Target, a YcnI-like domain-containing protein from Aphanomyces astaci: MHLYHAVVALAVFAASSVSGHATLNPPVGAPNAYLVTSVRIGHSYPGASTKNVTVGIPTGITTVKPKQIDTWKVDFEYAEVNGTKAVTQVTWYGGDLPDDLFQDFGLQLKLADLPNGTVLYFPVTQFTVPNGTLAWTSIPDAAGKLADAAHPAPKLTVIKA

Starting design, a 63-residue minibinder: QRRPFDPTASSKENRQAFWEQLQMARSEREREELLREARRYKGSIRSPRQRLLMQVLIDNFAQ

Backbone model:
Amino acid sequence: MHLYHAVVALAVFAASSVSGHATLNPPVGAPNAYLVTSVRIGHSYPGASTKNVTVGIPTGITTVKPKQIDTWKVDFEYAEVNGTKAVTQVTWYGGDLPDDLFQDFGLQLKLADLPNGTVLYFPVTQFTVPNGTLAWTSIPDAAGKLADAAHPAPKLTVIKA
Amino acid sequence: QRRPFDPTASSKENRQAFWEQLQMARSEREREELLREARRYKGSIRSPRQRLLMQVLIDNFAQ
Repeated sequence: MHLYHAVVALAVFAASSVSGHATLNPPVGAPNAYLVTSVRIGHSYPGASTKNVTVGIPTGITTVKPKQIDTWKVDFEYAEVNGTKAVTQVTWYGGDLPDDLFQDFGLQLKLADLPNGTVLYFPVTQFTVPNGTLAWTSIPDAAGKLADAAHPAPKLTVIKA
Repeated sequence: QRRPFDPTASSKENRQAFWEQLQMARSEREREELLREARRYKGSIRSPRQRLLMQVLIDNFAQ
């Protein structure tokens, strides 16, 4: 019987647009200076709440202090390079951010003494309930091309004061 | 309804207004329309530093 043919035909993807970008505001910092910025999470999948926001911390950031946001907890990941411990990831978890609300996930950063014009990428992943994962992690290749232009990683441009 | 910028406001205020709208755009079409307006606005900025900061904003969304 061909009952499944009708069900399979009805399983054609509903067009679901995940619009917007995860971006830093402000998106600019000076060499060898502190910067307070944030990642705004302004969207999820329709009907889904963000339960975890994970931010990758690039080389070039010497200090990171995530904002304390009530009900959210914070976890750090580290890597050792030549005996030096560096934060490589910050995660806010334990909260609940519905699709129709937004939150600014704040970061106090210290930038290394980087050349003017340096671009640093902060990959952001939202873990959602339902639907799982929304990743803003695409970074340009050597030719400047993004594998997923719809989901670019937030970036910080280094500009002398 | 909502204007992308206010010609009587400062460059910083207008840059922030573009950021707010681009961040909350619901579709690729809406984002592309806002980017076109942002580029036109950038072309009117006389200060080189403010023009650079506006370009950084545009680059964050144009990818």

The target's site combines strand residues, including T23, N25, R40 and T157, with loops around S19, P26 to V28 and I159 to A161. The binder's first helix faces T23, N25 and R40, while its third runs past V28 toward I159. Every structure and binding verdict here comes from scored predictions, with nothing measured.

Each trial changes the best design so far, called the parent sequence.

## Trial 1: R26G/R31M

Problem: What happens when R26G/R31M replaces arginines in a binder loop and helix 2?

Solution: Predicted affinity is lower. R26 lies against target H43 and hydrogen-bonds through its backbone to target S19, which glycine only grazes. M31 gives up R31's contact with target H21 and just brushes G20. Either loss could matter.

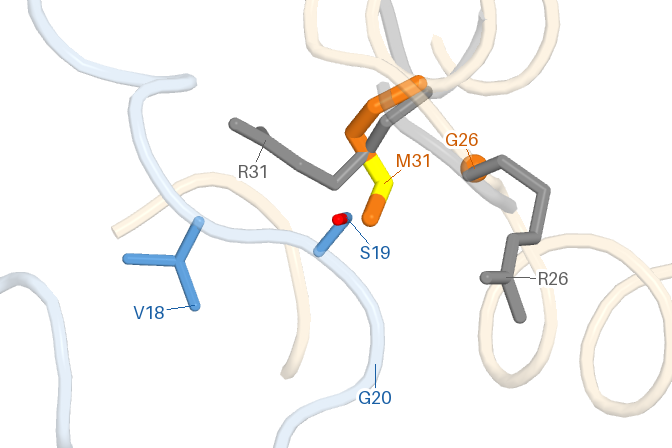
R26G/R31M near target V18, S19 and G20, with the old binder laid onto the new pose, old side chains gray, new ones orange and target residues blue. Dashes in these pictures mark polar contacts in a single prediction; the description keeps to bonds found in a majority of the models.

## Trial 2: F61S/Q63N

Problem: How does the binder's C-terminal end respond to F61S/Q63N?

Solution: The modelled interaction gets much weaker, and no reliable pose emerges. In the parent sequence, F61 on helix 3 covers target H21 and T23, and Q63 meets target L146. Both replacements are smaller, and serine probably cannot stand in for the ring.

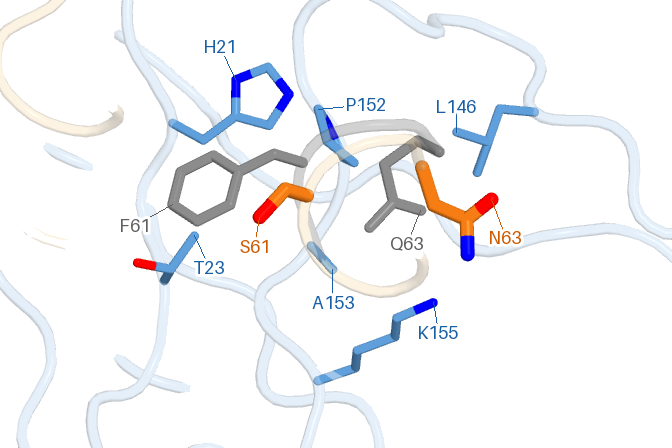
F61S/Q63N laid onto the earlier pose, near target H21, T23 and L146.

## Trial 3: R49K/Q63D

Problem: What about R49K/Q63D, in helix 3 and at the binder's tip?

Solution: Predicted affinity is about the same, and the parent sequence stays. R49's hydrogen bond to the target K160 backbone gives way to a light touch from lysine, which keeps the positive charge. D63 leaves target L146 and skims H21 and A149. Neither original contact looks essential.

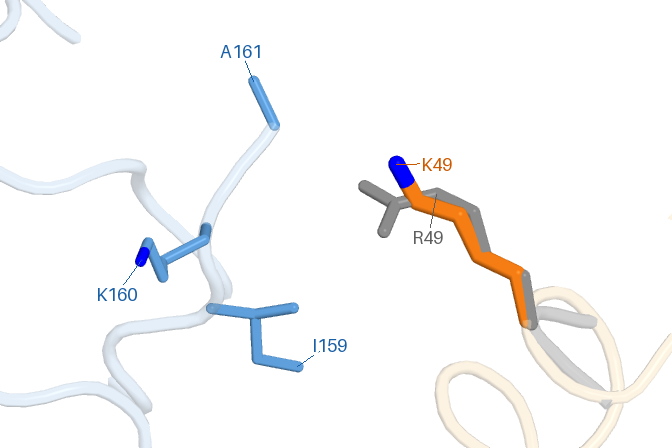
R49K beside target I159, K160 and A161.

## Trial 4: L52M/D59Q

Problem: Does L52M/D59Q suit helix 3?

Solution: The pair is expected to hurt badly, leaving the binder's placement uncertain. L52 rests on target I159, a hydrophobic match that flexible methionine may reproduce poorly. D59 scarcely reaches target K155, though glutamine would remove any charge attraction.

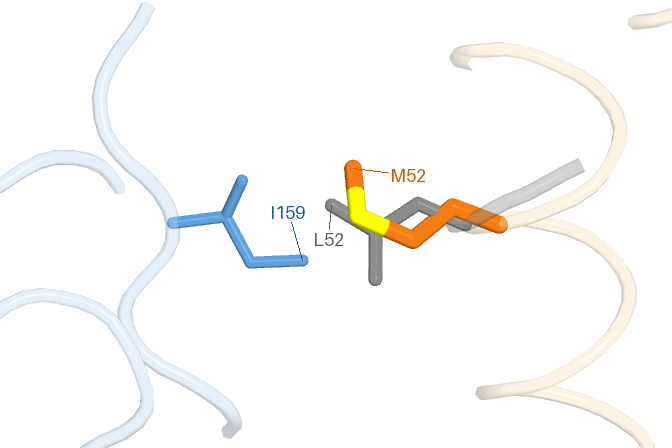
L52M beside target I159.

## Trial 5: S27D/R49E

Problem: What follows when S27D/R49E adds acids to a binder loop and helix 3?

Solution: This variant is far inferior by the score and has no dependable pose. S27 only brushes target S19, but R49 donates a hydrogen bond to the target K160 backbone. Glutamate reverses the charge and may be repelled by that backbone's oxygen.

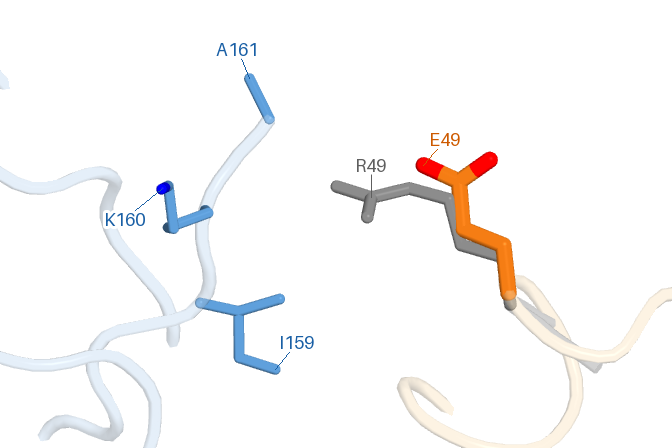
R49E beside target I159, K160 and A161.

## Trial 6: A25E/D59E

Problem: How does A25E/D59E fare, with glutamates in a binder loop and helix 3?

Solution: Predicted affinity is much lower, and the model cannot place the binder with confidence. A25's backbone hydrogen-bonds to target S19 and G20, a close approach that a larger, charged residue could disturb. D59E lengthens a side chain with little reach to target K155.

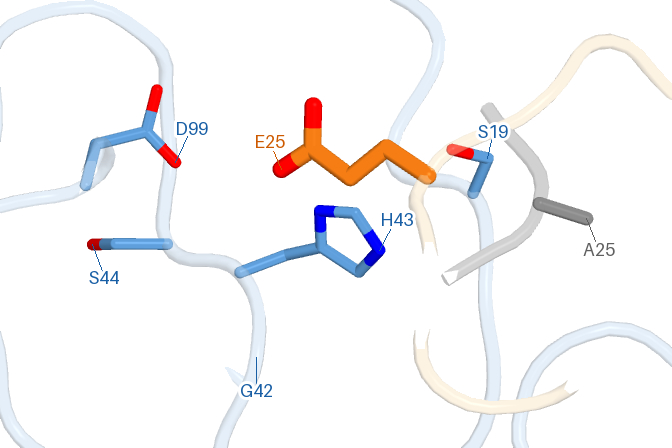
A25E laid onto the earlier pose, near target S19, G42, H43, S44 and D99.

## Trial 7: W19D/L53G

Problem: What does W19D/L53G do to helices 1 and 3?

Solution: It is predicted to weaken binding sharply, with no trustworthy pose. W19 hydrogen-bonds to target T23 and lies across N25 and R40, while L53 meets target V28. Both changes strip away nonpolar surface, and glycine can also loosen a helix.

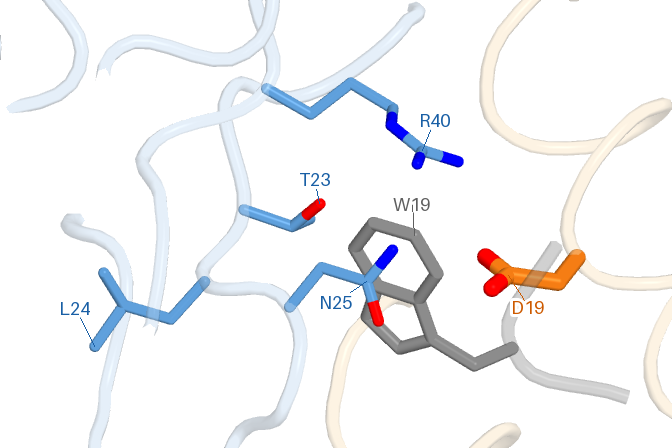
W19D among target T23, L24, N25 and R40.

## Trial 8: L53I/L57Y

Problem: How do two leucines of helix 3 respond to L53I/L57Y?

Solution: The modelled interaction gets stronger, and this becomes the parent sequence. I53 keeps the contact with target V28. L57 has no consistent partner, whereas Y57 settles against target P27. Aromatic rings pair well with proline, which may outweigh binder Q23 losing its hold on target H21 and R40.

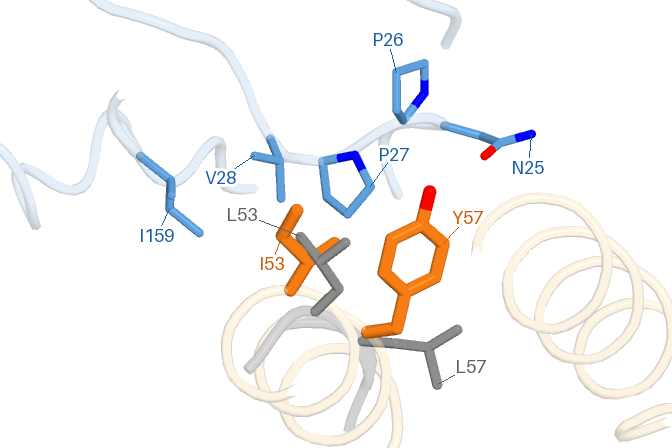
L53I/L57Y beside target P26, P27 and V28.

## Trial 9: W19F/Y57L

Problem: What if W19F/Y57L shrinks the ring in helix 1 and restores leucine in helix 3?

Solution: Predicted affinity is far lower. F19 still covers target N25 and R40 but lacks tryptophan's hydrogen bond to T23. L57 loses target P27, although binder Q23 regains target R40. The paired changes leave the blame undivided.

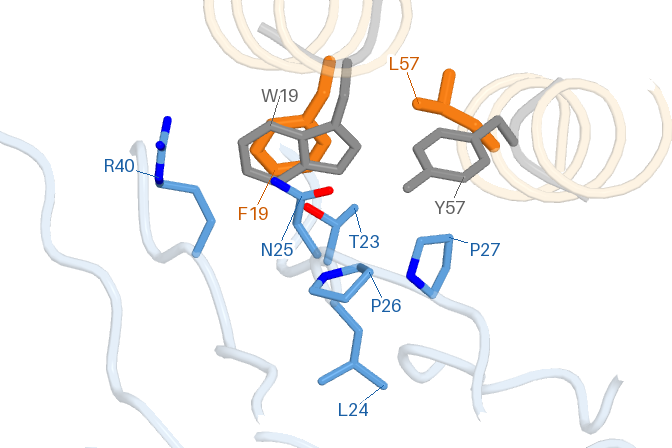
W19F/Y57L near target T23, N25, P27 and R40.

## Trial 10: W19D/I53V

Problem: How does the interface take W19D/I53V, in helices 1 and 3?

Solution: The pair is expected to hurt greatly. D19 trades the ring's contacts for a salt bridge with target R40, and shorter V53 hardly reaches target V28. The pose shifts: binder Q23 and N60 gain contacts, but E20's bridge to target R40 and Q16's hydrogen bond to target N25 disappear. A new charge pair seems a poor substitute for lost packing.

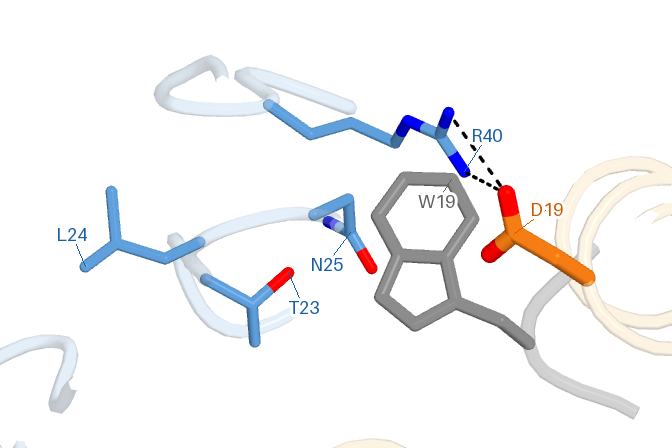
W19D near target T23, N25 and R40.

## Trial 11: R49Q/Y57F

Problem: What comes of R49Q/Y57F, removing a charge and a hydroxyl from helix 3?

Solution: The result is inferior by the score. Q49 keeps the hydrogen bond to the target K160 backbone but loses arginine's contact with A161. F57 spreads from target P27 onto P26 and V28. However, helix 1 loses its hydrogen bonds to target T23 and its salt bridge to R40, which may outweigh the added packing.

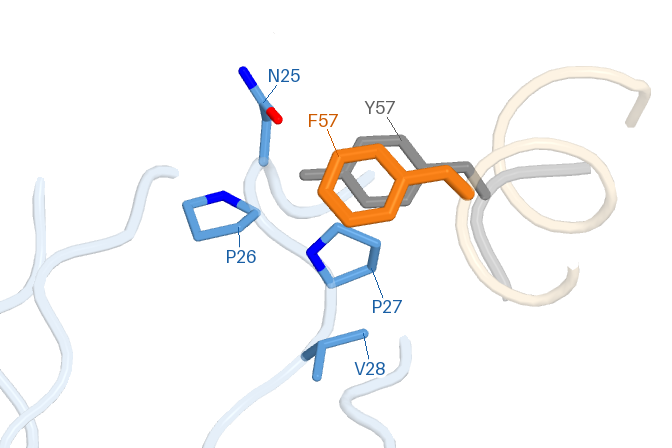
Y57F beside target N25, P26, P27 and V28.

## Trial 12: S27N/D59P

Problem: What is the effect of S27N/D59P, in a binder loop and helix 3?

Solution: The modelled interaction gets far weaker, with no convincing pose. S27 only skims target S17 and V18, and D59 target K155, so contacts explain little. Proline disrupts helices, but every variant replacing D59 has fared badly, so aspartate itself may matter. None tests it alone.

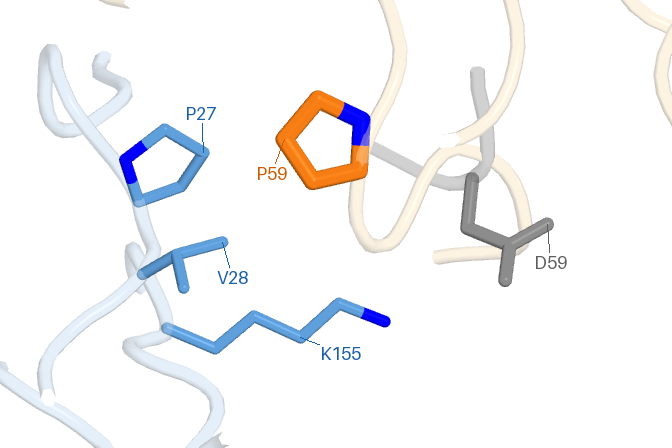
D59P laid onto the earlier pose, near target P27, V28 and K155.

## Trial 13: E20Q/R49Q

Problem: What happens when E20Q/R49Q neutralizes charges in helices 1 and 3?

Solution: This is predicted to weaken binding. Q20 loses the salt bridge to target R40, and binder W19 and Q23 lose their hydrogen bonds to target T23. Q49 again holds the target K160 backbone but misses A161. Both charges may be useful.

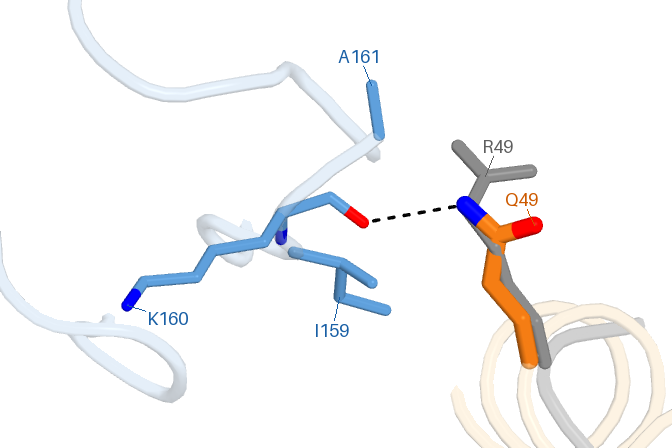
R49Q beside target I159, K160 and A161.

## Trial 14: L34I/S47D

Problem: Does L34I/S47D, in helix 2 and the following loop, make a difference?

Solution: Predicted affinity is higher, and both changes carry forward. Neither position steadily touches the target, before or after. Binder Q63 gains target P152, while W19, Q23 and F61 lose contacts with target T23. These shifts do not explain the gain, though aspartate might stabilize the start of helix 3.

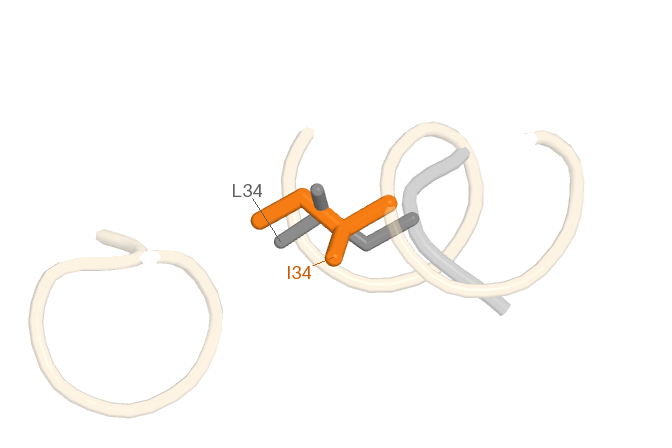
L34I, with no target residue close enough to be drawn.

## Trial 15: E20A/L52F

Problem: How does E20A/L52F fare, with a smaller residue in helix 1 and a larger one in helix 3?

Solution: It is expected to hurt. F52 meets target I159 just as leucine does, while A20 abandons the salt bridge to target R40. As with E20Q, the missing charge pair is a plausible cause.

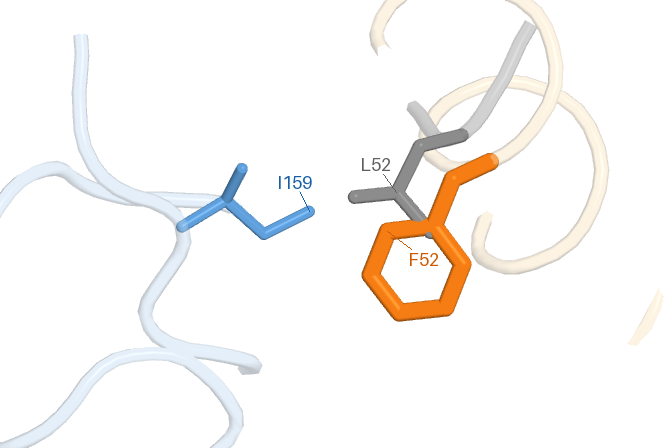
L52F beside target I159.

## Trial 16: W19F/L22H

Problem: What does W19F/L22H do within helix 1?

Solution: The pair is superior by the score and becomes the parent sequence. F19 preserves tryptophan's packing against target N25 and R40. H22 loses leucine's faint touch on target S19, and binder N60 leaves target P27 and K155, so contacts do not account for the gain. Unlike in trial 9, Y57 remains and W19 already lacks its bond to target T23, which may make phenylalanine affordable.

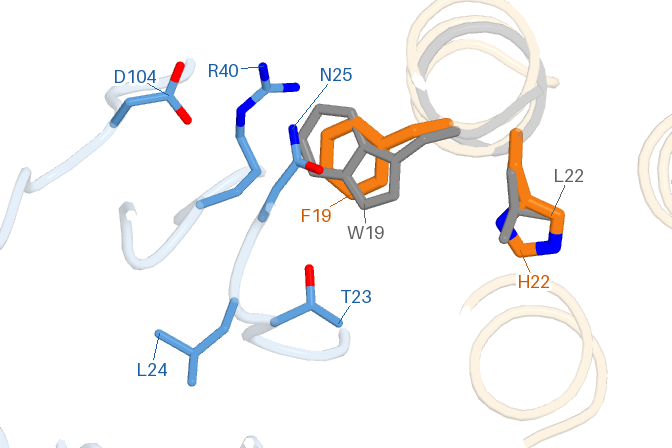
W19F/L22H near target T23, N25, R40 and D104.

## Trial 17: K12A/Q21A

Problem: What happens when K12A/Q21A trims two polar side chains in helix 1?

Solution: The modelled interaction is essentially unchanged, and the parent sequence stays. Neither position has a lasting target contact in either form, which probably explains the tolerance.

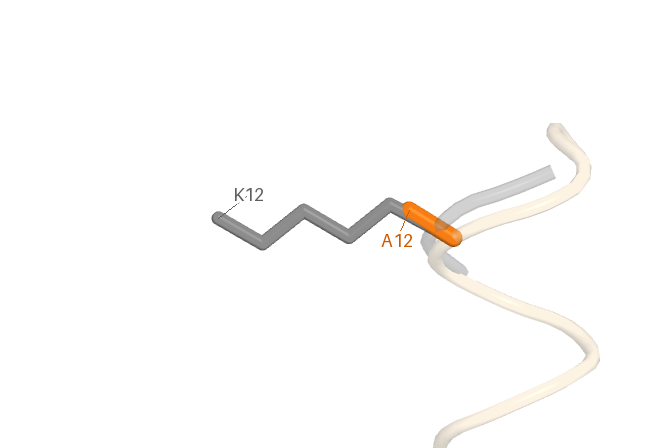
K12A, with no target residue near enough to be drawn.

## What the target wants

The best design comes from trial 16 and carries W19F/L22H/L34I/S47D/L53I/L57Y. Its predicted affinity is far higher than the starting design's, and its interface is modelled with confidence.

Final sequence: QRRPFDPTASSKENRQAFFEQHQMARSEREREEILREARRYKGSIRDPRQRLIMQVYIDNFAQ

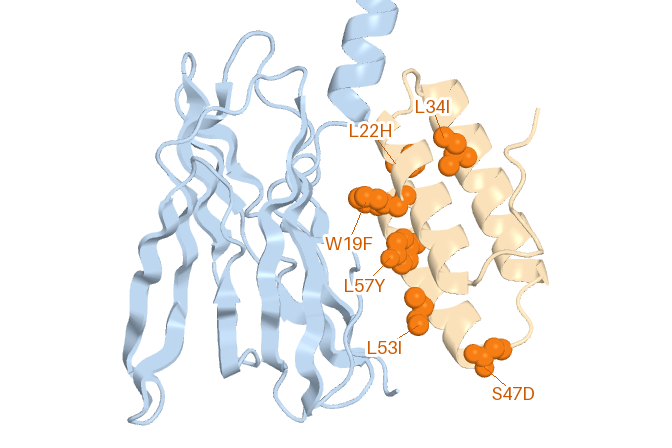
The final complex, with the target pale blue, the binder pale orange and side chains that differ from the start as orange spheres.

On helix 1, the predictions favor an aromatic ring at position 19 over target N25 and R40. Beside it, E20 forms a salt bridge to target R40, and Q16 hydrogen-bonds to target N25.

On helix 3, they favor hydrophobic side chains: L52 against target I159, I53 against V28, and V56 against P27, V28 and T157. Binder Y57 both covers target P27 and hydrogen-bonds to N25 in the final model. A long, positive residue at position 49 suits the region of target K160 and A161.

Because changes come in pairs, individual effects remain inferences. Still, the predictions argue against aspartate at binder position 19, losing the charge at 20 or 49, and shrinking 53 or 61. They also suggest caution in replacing the binder's A25, R26, S27, R31, L52 and D59.